# Fitting a minibinder to a tryptophan-rich surface

Exposed tryptophans, prolines and small aliphatic residues offer a binder plenty of nonpolar surface, but covering it takes side chains of the right shape, and nearby arginines add charge to the problem. Such a site was the subject here, on an SRPBCC family protein from Marmoricola endophyticus. All structures and binding outcomes were computed, and none was measured.

Target sequence: MTFAAPPEEVFDYLADPRNRPAWQTSLRAVKMLDEDGPRVGQRWRDLTWAGVRPHMRITQLQRPTLWAETGSWFGVSADLTLRFEPEGAGTAVSVEMDVRGTGPWRWPAGLADRLADGAVAGDLRRAADLLGGSSAR

Starting 68-residue minibinder: SEEEREEREREMREFLNELREELRELLRDDPEELREMERFFEMALADEEMREQFYYFAKFMVFYLRNQ

Backbone model:
């Protein structure tokens, strides 16, 4: 996925959980649990329209090249990794998402895992559109 | 209110039953995955907390698929 902004700008936008409702249509809001950040271990809660409200935490943070987070909700967990590389005057962002479940949740988590990369790519495309027009803000 | 809780519970059961029927049709030619799906639905529908949590998970998945 290509963004028309430099890596530091793209990273800072995507890595701030408070921006997520603007580009992830599934999210109604986020609730920060730790006020200090960004830092490894910082926590927040995603509040989705559907009612899934995972606990989120930063697991890796190397500005402006690497962001990783984990989310957990009941018997399901997901790890998301974003890598940022310069591409001309812009940024190429790659995504990896791994969704797993425990016990009975293995089946529904496996279904979600098969769909995860496509779903995240759609959200990232929306973010790229926003940043392409964000100079007006 | 108790009326709002009862209506929400009815909506959850209706949604999950419709989803189960759709999945039975979609998976009719994949007996291994069909068995896994049926096993999960039986467990989820038997436990109030798991039924509610799966309802939210399934709604999230359907919403996300329709908005790609």
């Amino acid at each position: 996925m290509t963004f028309a902004a430099p890596p530091e700008e793209v990273f800072d936008y995507l890595a701030d959980p408070r921006n997520r409702p603007a580009w992830q249509t599934s999210l109604r809001a986020v609730k920060m649990l730790d006020e200090d950040g960004p830092r490894v271990g910082q926590r927040w809660r995603d509040l989705t329209w559907a009612g899934v409200r995972p606990h989120m935490r930063i697991t890796q943070l190397q500005r402006p090249t690497l962001w990783a987070e984990t989310g957990s909700w009941f018997g399901v967990s997901a790890d998301l990794t974003l890598r940022f590389e310069p591409e001309g005057a812009g940024t190429a962002v790659s995504v990896e998402m791994d969704v797993r479940g425990t016990g009975p949740w293995r089946w529904p988590a496996g279904l979600a895992d098969r769909l995860a990369d496509g779903a995240v790519a759609g959200d990232l495309r929306r973010a790229a559109d926003l940043l392409g027009g964000s100079s007006a803000r | 209110s108790e009326e709002e809780r009862e209506e929400r519970e009815r909506e959850m059961r209706e949604f999950l039953n419709e989803l189960r029927e759709e999945l039975r049709e979609l998976l009719r030619d994949d007996p291994e995955e069909l068995r896994e799906m049926e096993r999960f639905f039986e467990m989820a529908l038997a436990d109030e907390e798991m039924r509610e949590q799966f309802y939210y998970f399934a709604k999230f998945m359907v919403f996300y698929l329709r908005n790609q």

Initially, binder helix 2 lay against target P104, W105, W107 and P108, while helix 3 ran across target W73 and the loops around G51 and S26. Each mutant was built from the best design so far, called the reference, and compared with it. Substitutions always refer to the binder.

## M50I, K59R and F60L

This helix 3 mutant showed improved predicted binding. R59 rested against target A50, which the lysine had only grazed. L60 kept the phenylalanine's contact with target V52 but traded S26 and T48 for A50. I50 largely withdrew from target P104 and W105.

A closer fit to the target's A50 loop may have outweighed the losses, though no substitution could be credited individually. The mutant became the reference.

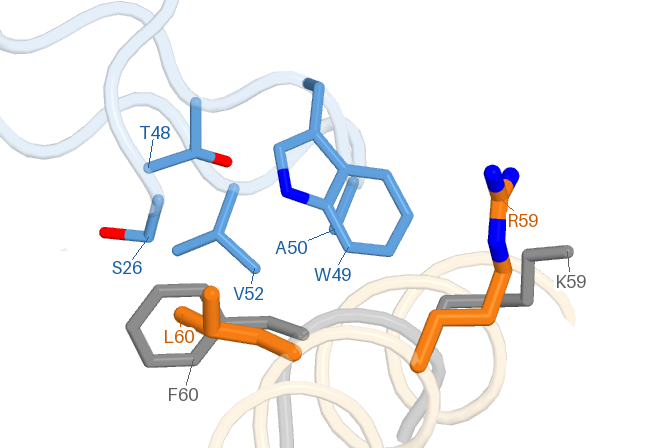
F60L and K59R beside target S26, T48, W49, A50 and V52, with old side chains gray, new ones orange and target residues blue. Each close-up shows one of several predicted models, with close polar atoms joined by dashes; the text follows the consensus of the predictions, so the two can differ.

## L19F

The prediction for L19F was enhanced binding. The leucine, in helix 1, had made no consistent target contact, whereas the phenylalanine reached target P108 and L111. Binder L23 and L26 also settled against target L111.

The larger ring probably bridged a gap and helped recruit helix 1 to the nonpolar patch. L19F was carried forward into the reference.

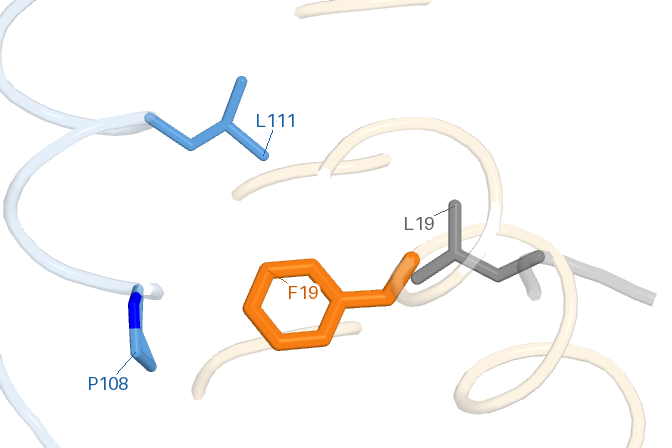
L19F with target P108 and L111.

## E33D, F40K and F63S

Relative to the reference, this mutant was predicted to bind far worse. In helix 2, E33 had formed a salt bridge with target R106 and a hydrogen bond to target W107, and the shorter aspartate kept neither. K40 retained target W107 but lost P104, while S63, in helix 3, gave up target W49.

Lost reach and lost aromatic surface could both have contributed. The reference stayed.

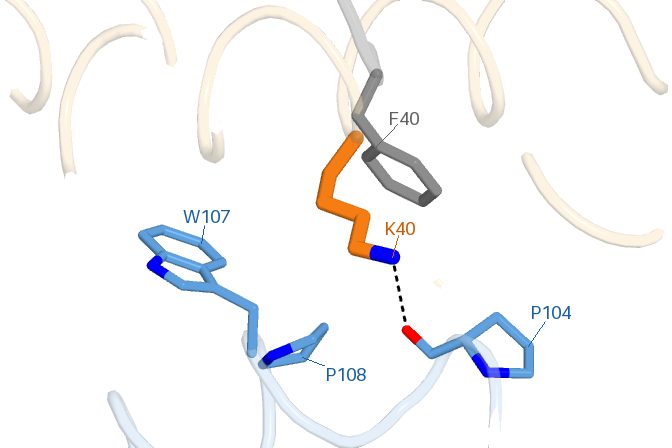
F40K with target P104, W107 and P108, the old binder laid onto the new pose.

## L26N, L27F and F57L

Once these substitutions were made, the predicted interaction was about as strong as before. In helix 1, N26 lost target G110 but hydrogen-bonded to R114, and F27 took over the leucine's contact with target W107. In helix 3, L57 kept target W73, W105 and P108, exchanging V76 and A112 for V52.

Leucine apparently filled enough of the phenylalanine's space, although the other changes may have offset a cost. The mutant was not adopted.

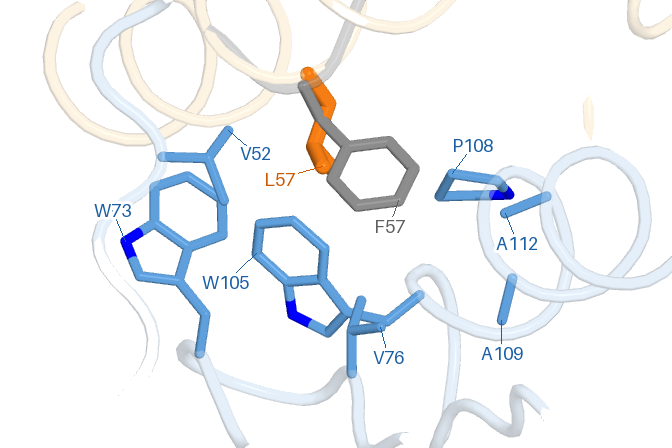
F57L with target V52, W73, V76, W105, P108, A109 and A112.

## F19M, L23D and F57M

This mutant was expected to bind far less tightly than the reference and was discarded. No reliable complex was modelled, so its contacts were unknown.

Binder L23 had lain against target W107 and L111, where an aspartate would be costly to strip of water. The flexible methionines also replaced two rings that had both touched target P108. Any of these changes could have been responsible.

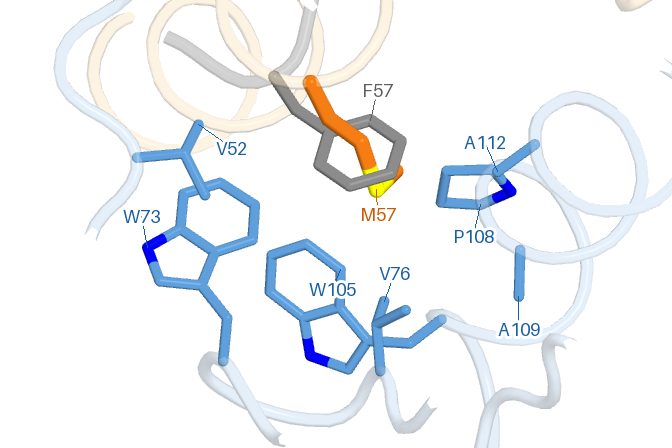
F57M with target V52, W73, V76, W105, P108, A109 and A112.

## Y56N

The Y56N mutant showed essentially unchanged predicted binding. The helix 3 tyrosine had touched target G51 and W73, while the asparagine touched G51 and A50. Binder L60 gained target W49, and binder R59 lost its hydrogen bond to the target A50 backbone.

Position 56 therefore seemed not to need a ring. With no gain, the reference kept its tyrosine.

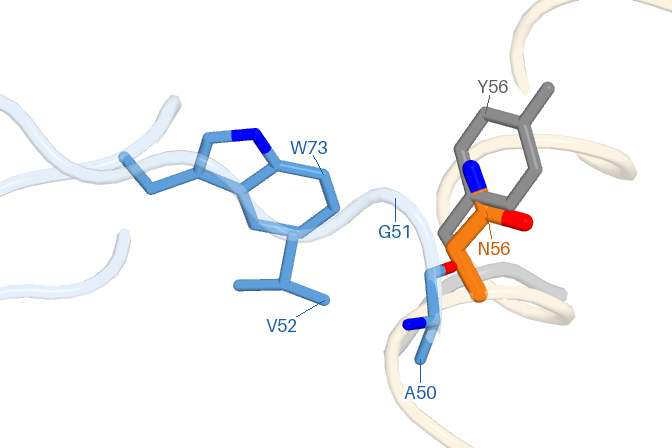
Y56N with target A50, G51, V52 and W73.

## E22Y, Y56F and R59E

Here the prediction was greatly reduced binding. Y22, in helix 1, exchanged contact with target L111 for a hydrogen bond to R114, and F56 kept the tyrosine's partners. E59 only brushed target A50 and lost the backbone hydrogen bond.

Arginine can donate a hydrogen bond to a backbone carbonyl and glutamate cannot, making R59E a plausible contributor. However, binder L26, F54 and F57 each lost a contact too. The mutant was set aside.

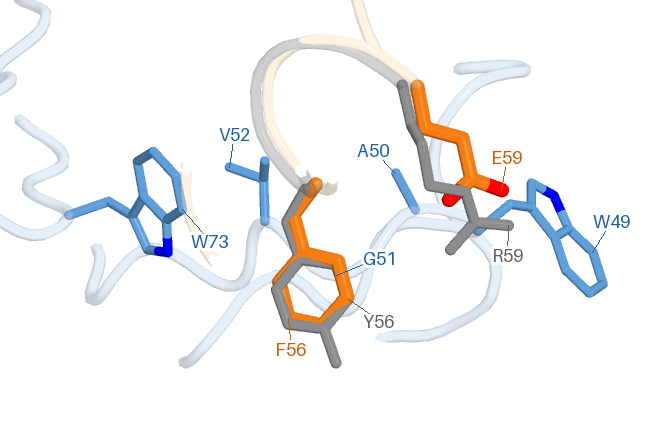
Y56F and R59E with target W49, A50, G51, V52 and W73.

## E33V

Relative to the reference, E33V was predicted to bind worse. Valine could form neither the salt bridge with target R106 nor the hydrogen bond to W107, and it only skimmed W107 and R114. Binder E36 lost its own bridge to target R106, and helix 1 shed contacts.

This part of the interface appeared to call for a polar partner, and E33 was retained.

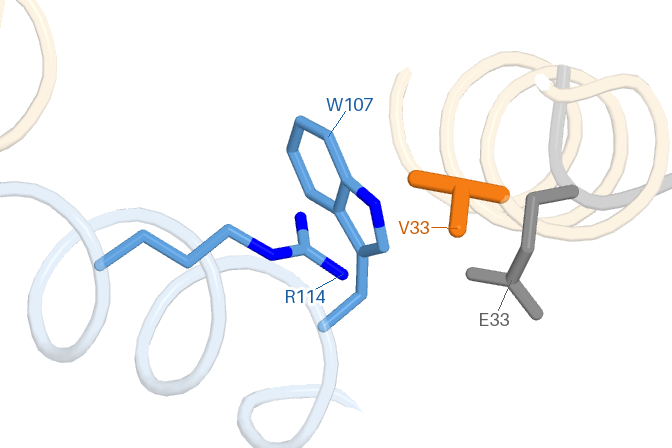
E33V with target W107 and R114, the old binder laid onto the new pose.

## R59F

Once R59F was made, the predicted interaction was severely undermined, and no dependable pose emerged. The arginine had both lain against target A50 and hydrogen-bonded to its backbone.

Losing that bond was unlikely to be the whole explanation, since Y56N had lost it without penalty. A rigid, bulky ring may also have fitted the loop poorly. R59 stayed.

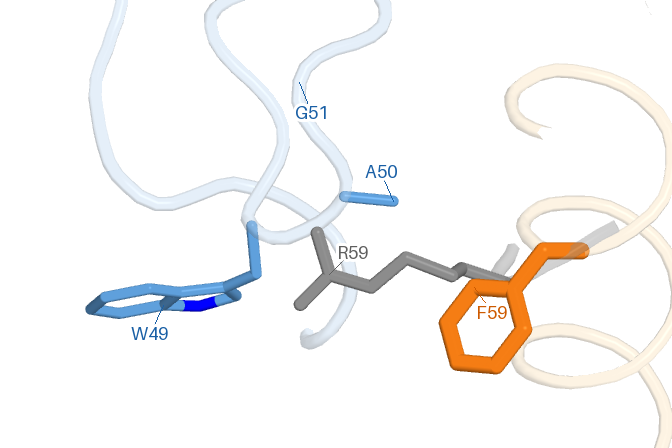
R59F with target W49, A50 and G51.

## E36V, Y56T and F57D

This mutant was expected to bind far more weakly than the reference, and it could not be placed confidently on the target.

E36V removed a helix 2 carboxylate that had paired with target R106, and Y56T removed a ring beside target W73. The likeliest problem was F57D, which put a charge where phenylalanine had met target W73, V76, W105, P108 and A112. None was kept.

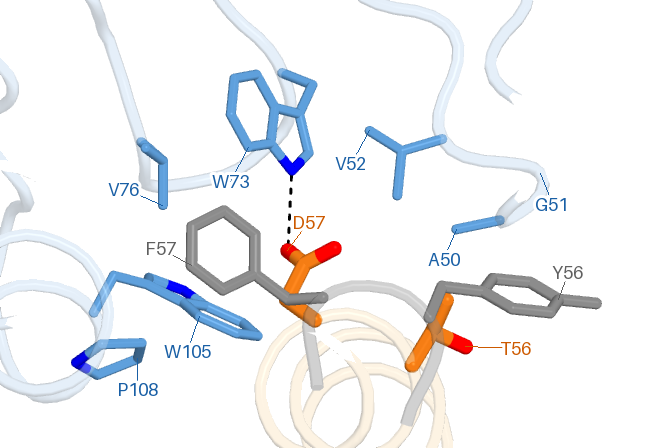
F57D and Y56T with target A50, G51, V52, W73, V76, W105 and P108.

## F57V

The F57V mutant showed sharply reduced predicted binding, with no trustworthy pose, and was rejected.

Being nonpolar was evidently insufficient at this position. Valine is shorter than the leucine tolerated earlier and less comfortable in a helix, so it may have failed to span the space between target W73 and P108.

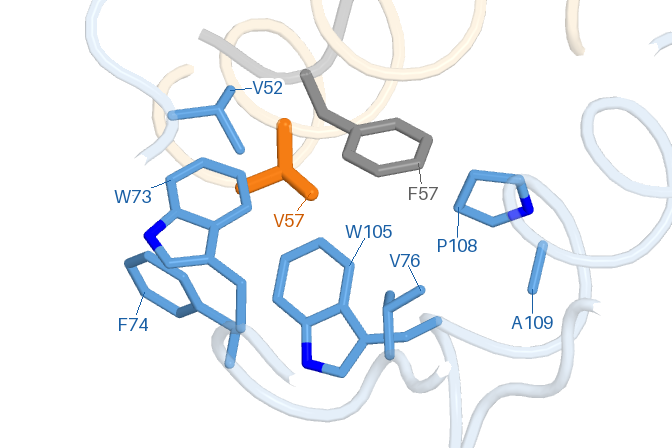
F57V with target V52, W73, F74, V76, W105, P108 and A109.

## F19Y, E22P and L27E

The prediction for these helix 1 substitutions was much weaker binding. Y19 lost target P108 and L111, and P22 lost L111. E27 gained a hydrogen bond to target W107 and a salt bridge with R114, but binder E33 lost both of its polar interactions.

Proline may have distorted the helix, and the tyrosine hydroxyl may have suited the nonpolar patch poorly. The new polar contacts did not compensate, and the reference stood.

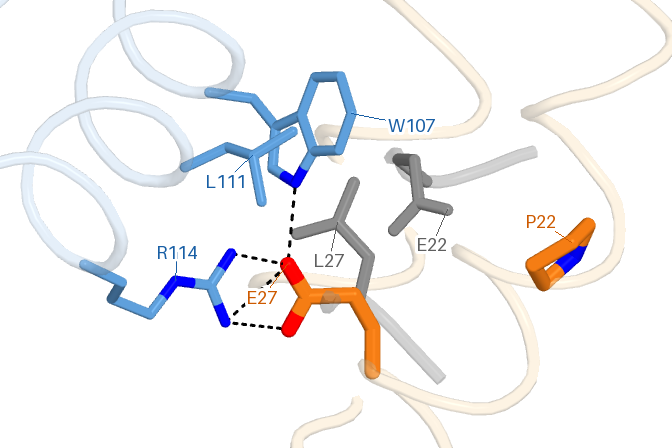
L27E and E22P with target W107, L111 and R114.

## L27M, F54D and F63N

Relative to the reference, this mutant was predicted to bind far worse, and its pose was too uncertain to interpret.

F54, in helix 3, had covered target P104, W105 and P108, a surface with little to stabilize an aspartate. F63N also removed the ring beside target W49, whereas L27M was a milder change near target W107. The effects could not be separated, and all were dropped.

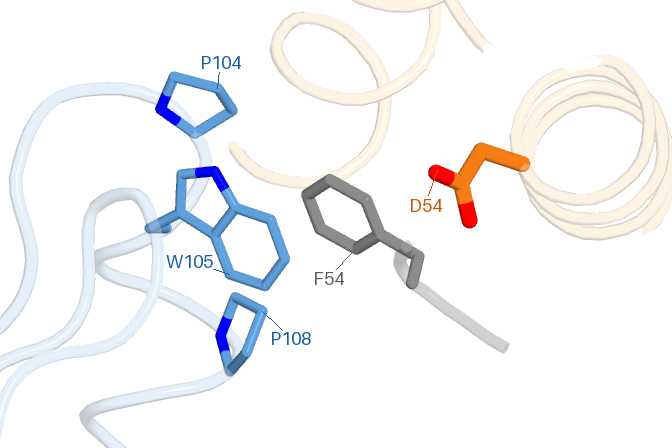
F54D with target P104, W105 and P108, the mutant laid onto the earlier design's pose.

## E33K

Once E33K was made, the predicted interaction was weakened. Lysine scarcely reached target W107 and could not pair with the positively charged R106. Extra nonpolar contacts from binder F40 and F41 did not make up the difference.

Since valine had also fared worse, the missing carboxylate was a simpler explanation than repulsion alone. E33 again stayed.

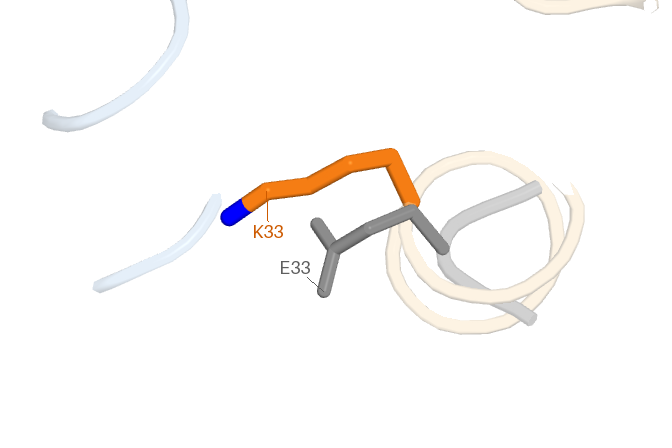
E33K with the old binder laid onto the new pose and no target residue near enough to draw.

## F40Y, F57H and R59N

This mutant was expected to bind much less tightly than the reference, and no convincing complex was obtained.

F40Y added a hydroxyl near target P104 and W107, F57H put a polar ring in a nonpolar hollow, and R59N shortened the reach toward target A50. Positions 57 and 59 had each proved sensitive alone, so either could have mattered. The reference was unchanged.

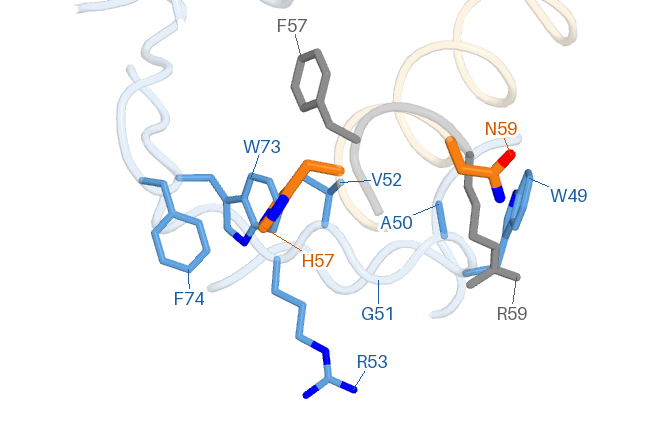
F57H and R59N with target W49, A50, G51, V52, R53, W73 and F74, the mutant laid onto the earlier design's pose.

## E36V

The E36V mutant showed about the same predicted binding as the reference. Valine lost the salt bridge with target R106 but stayed against W107. Binder E33 gained a bridge to target R114 and binder F40 gained W105 and P108, perhaps offsetting contacts lost by binder F19 and L23.

Unlike E33, this glutamate seemed dispensable, which pointed away from E36V as the cause of the earlier triple mutant's decline. The substitution was not adopted.

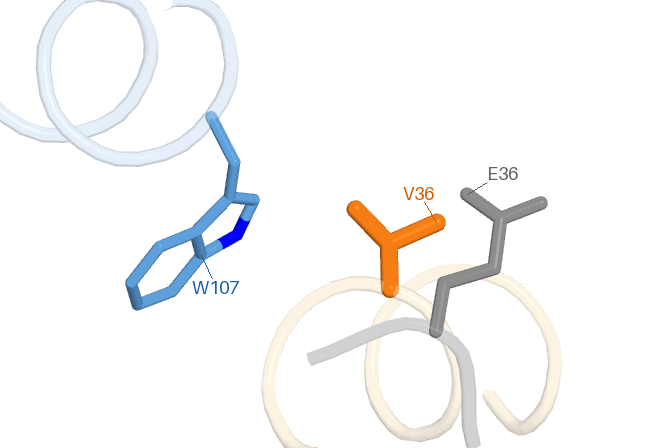
E36V with target W107, the old binder laid onto the new pose.

## L26Y, E32R and Q53K

The prediction for this mutant was enhanced binding. Y26 kept the leucine's contacts with target G110 and L111, added R114, and hydrogen-bonded to the G110 backbone. K53, in helix 3, added target W73 to the glutamine's F74 and W105. Position 32, in helix 2, made no lasting target contact before or after.

Tyrosine offers both a ring and a hydrogen-bond donor, and lysine's long chain can lie along aromatic faces. Either may have helped, but neither was tested alone. The mutant became the reference.

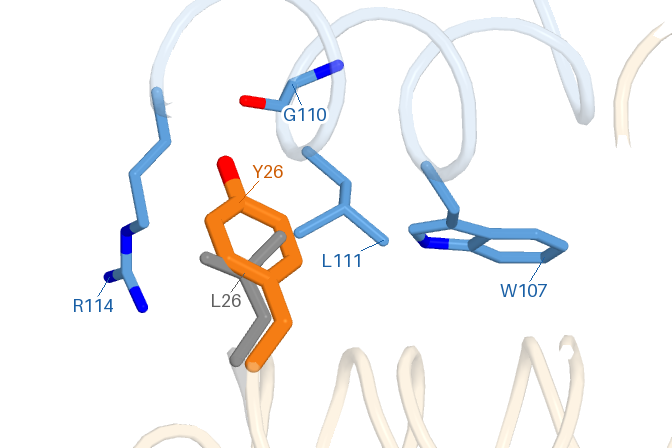
L26Y with target W107, G110, L111 and R114.

## The resulting design

The best design carried L19F, L26Y, E32R, M50I, Q53K, K59R and F60L. It was predicted to bind far better than the start, through a confidently modelled interface.

Final sequence: SEEEREEREREMREFLNEFREELREYLRDDPRELREMERFFEMALADEEIREKFYYFARLMVFYLRNQ

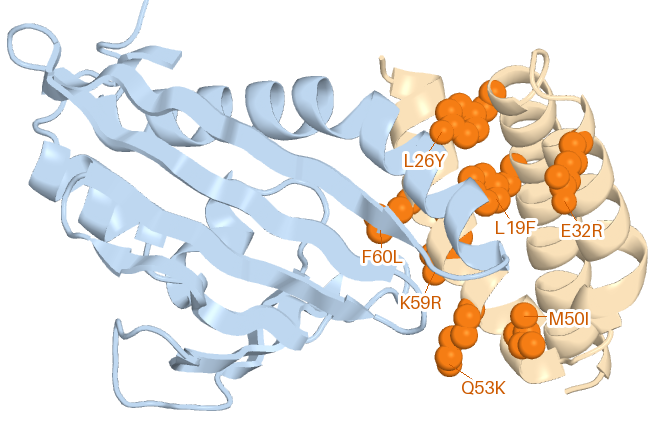
The whole final complex, with the target pale blue, the binder pale orange and side chains that differ from the start as orange spheres.

## What this target wants from a binder

The predictions favored a nonpolar core, with binder F57 between target W73, W105 and P108, and binder F54 and F40 alongside near target P104. Position 57 needed enough hydrophobic bulk: leucine was tolerated in one combination, while valine alone was not. Helix 1 extended the core through F19 and L23 on target L111, with Y26 reaching the target G110 backbone in the best design.

Around the core, the predictions favored glutamate at binder position 33, facing target R106 and W107, and arginine at 59, against the target A50 loop. Positions 36 and 56 were more forgiving. The models argued against removing the carboxylate at 33 or putting a ring at 59. Less directly, since these came only in combinations, they disfavored charges at core positions 23, 40, 54 and 57, and proline within helix 1.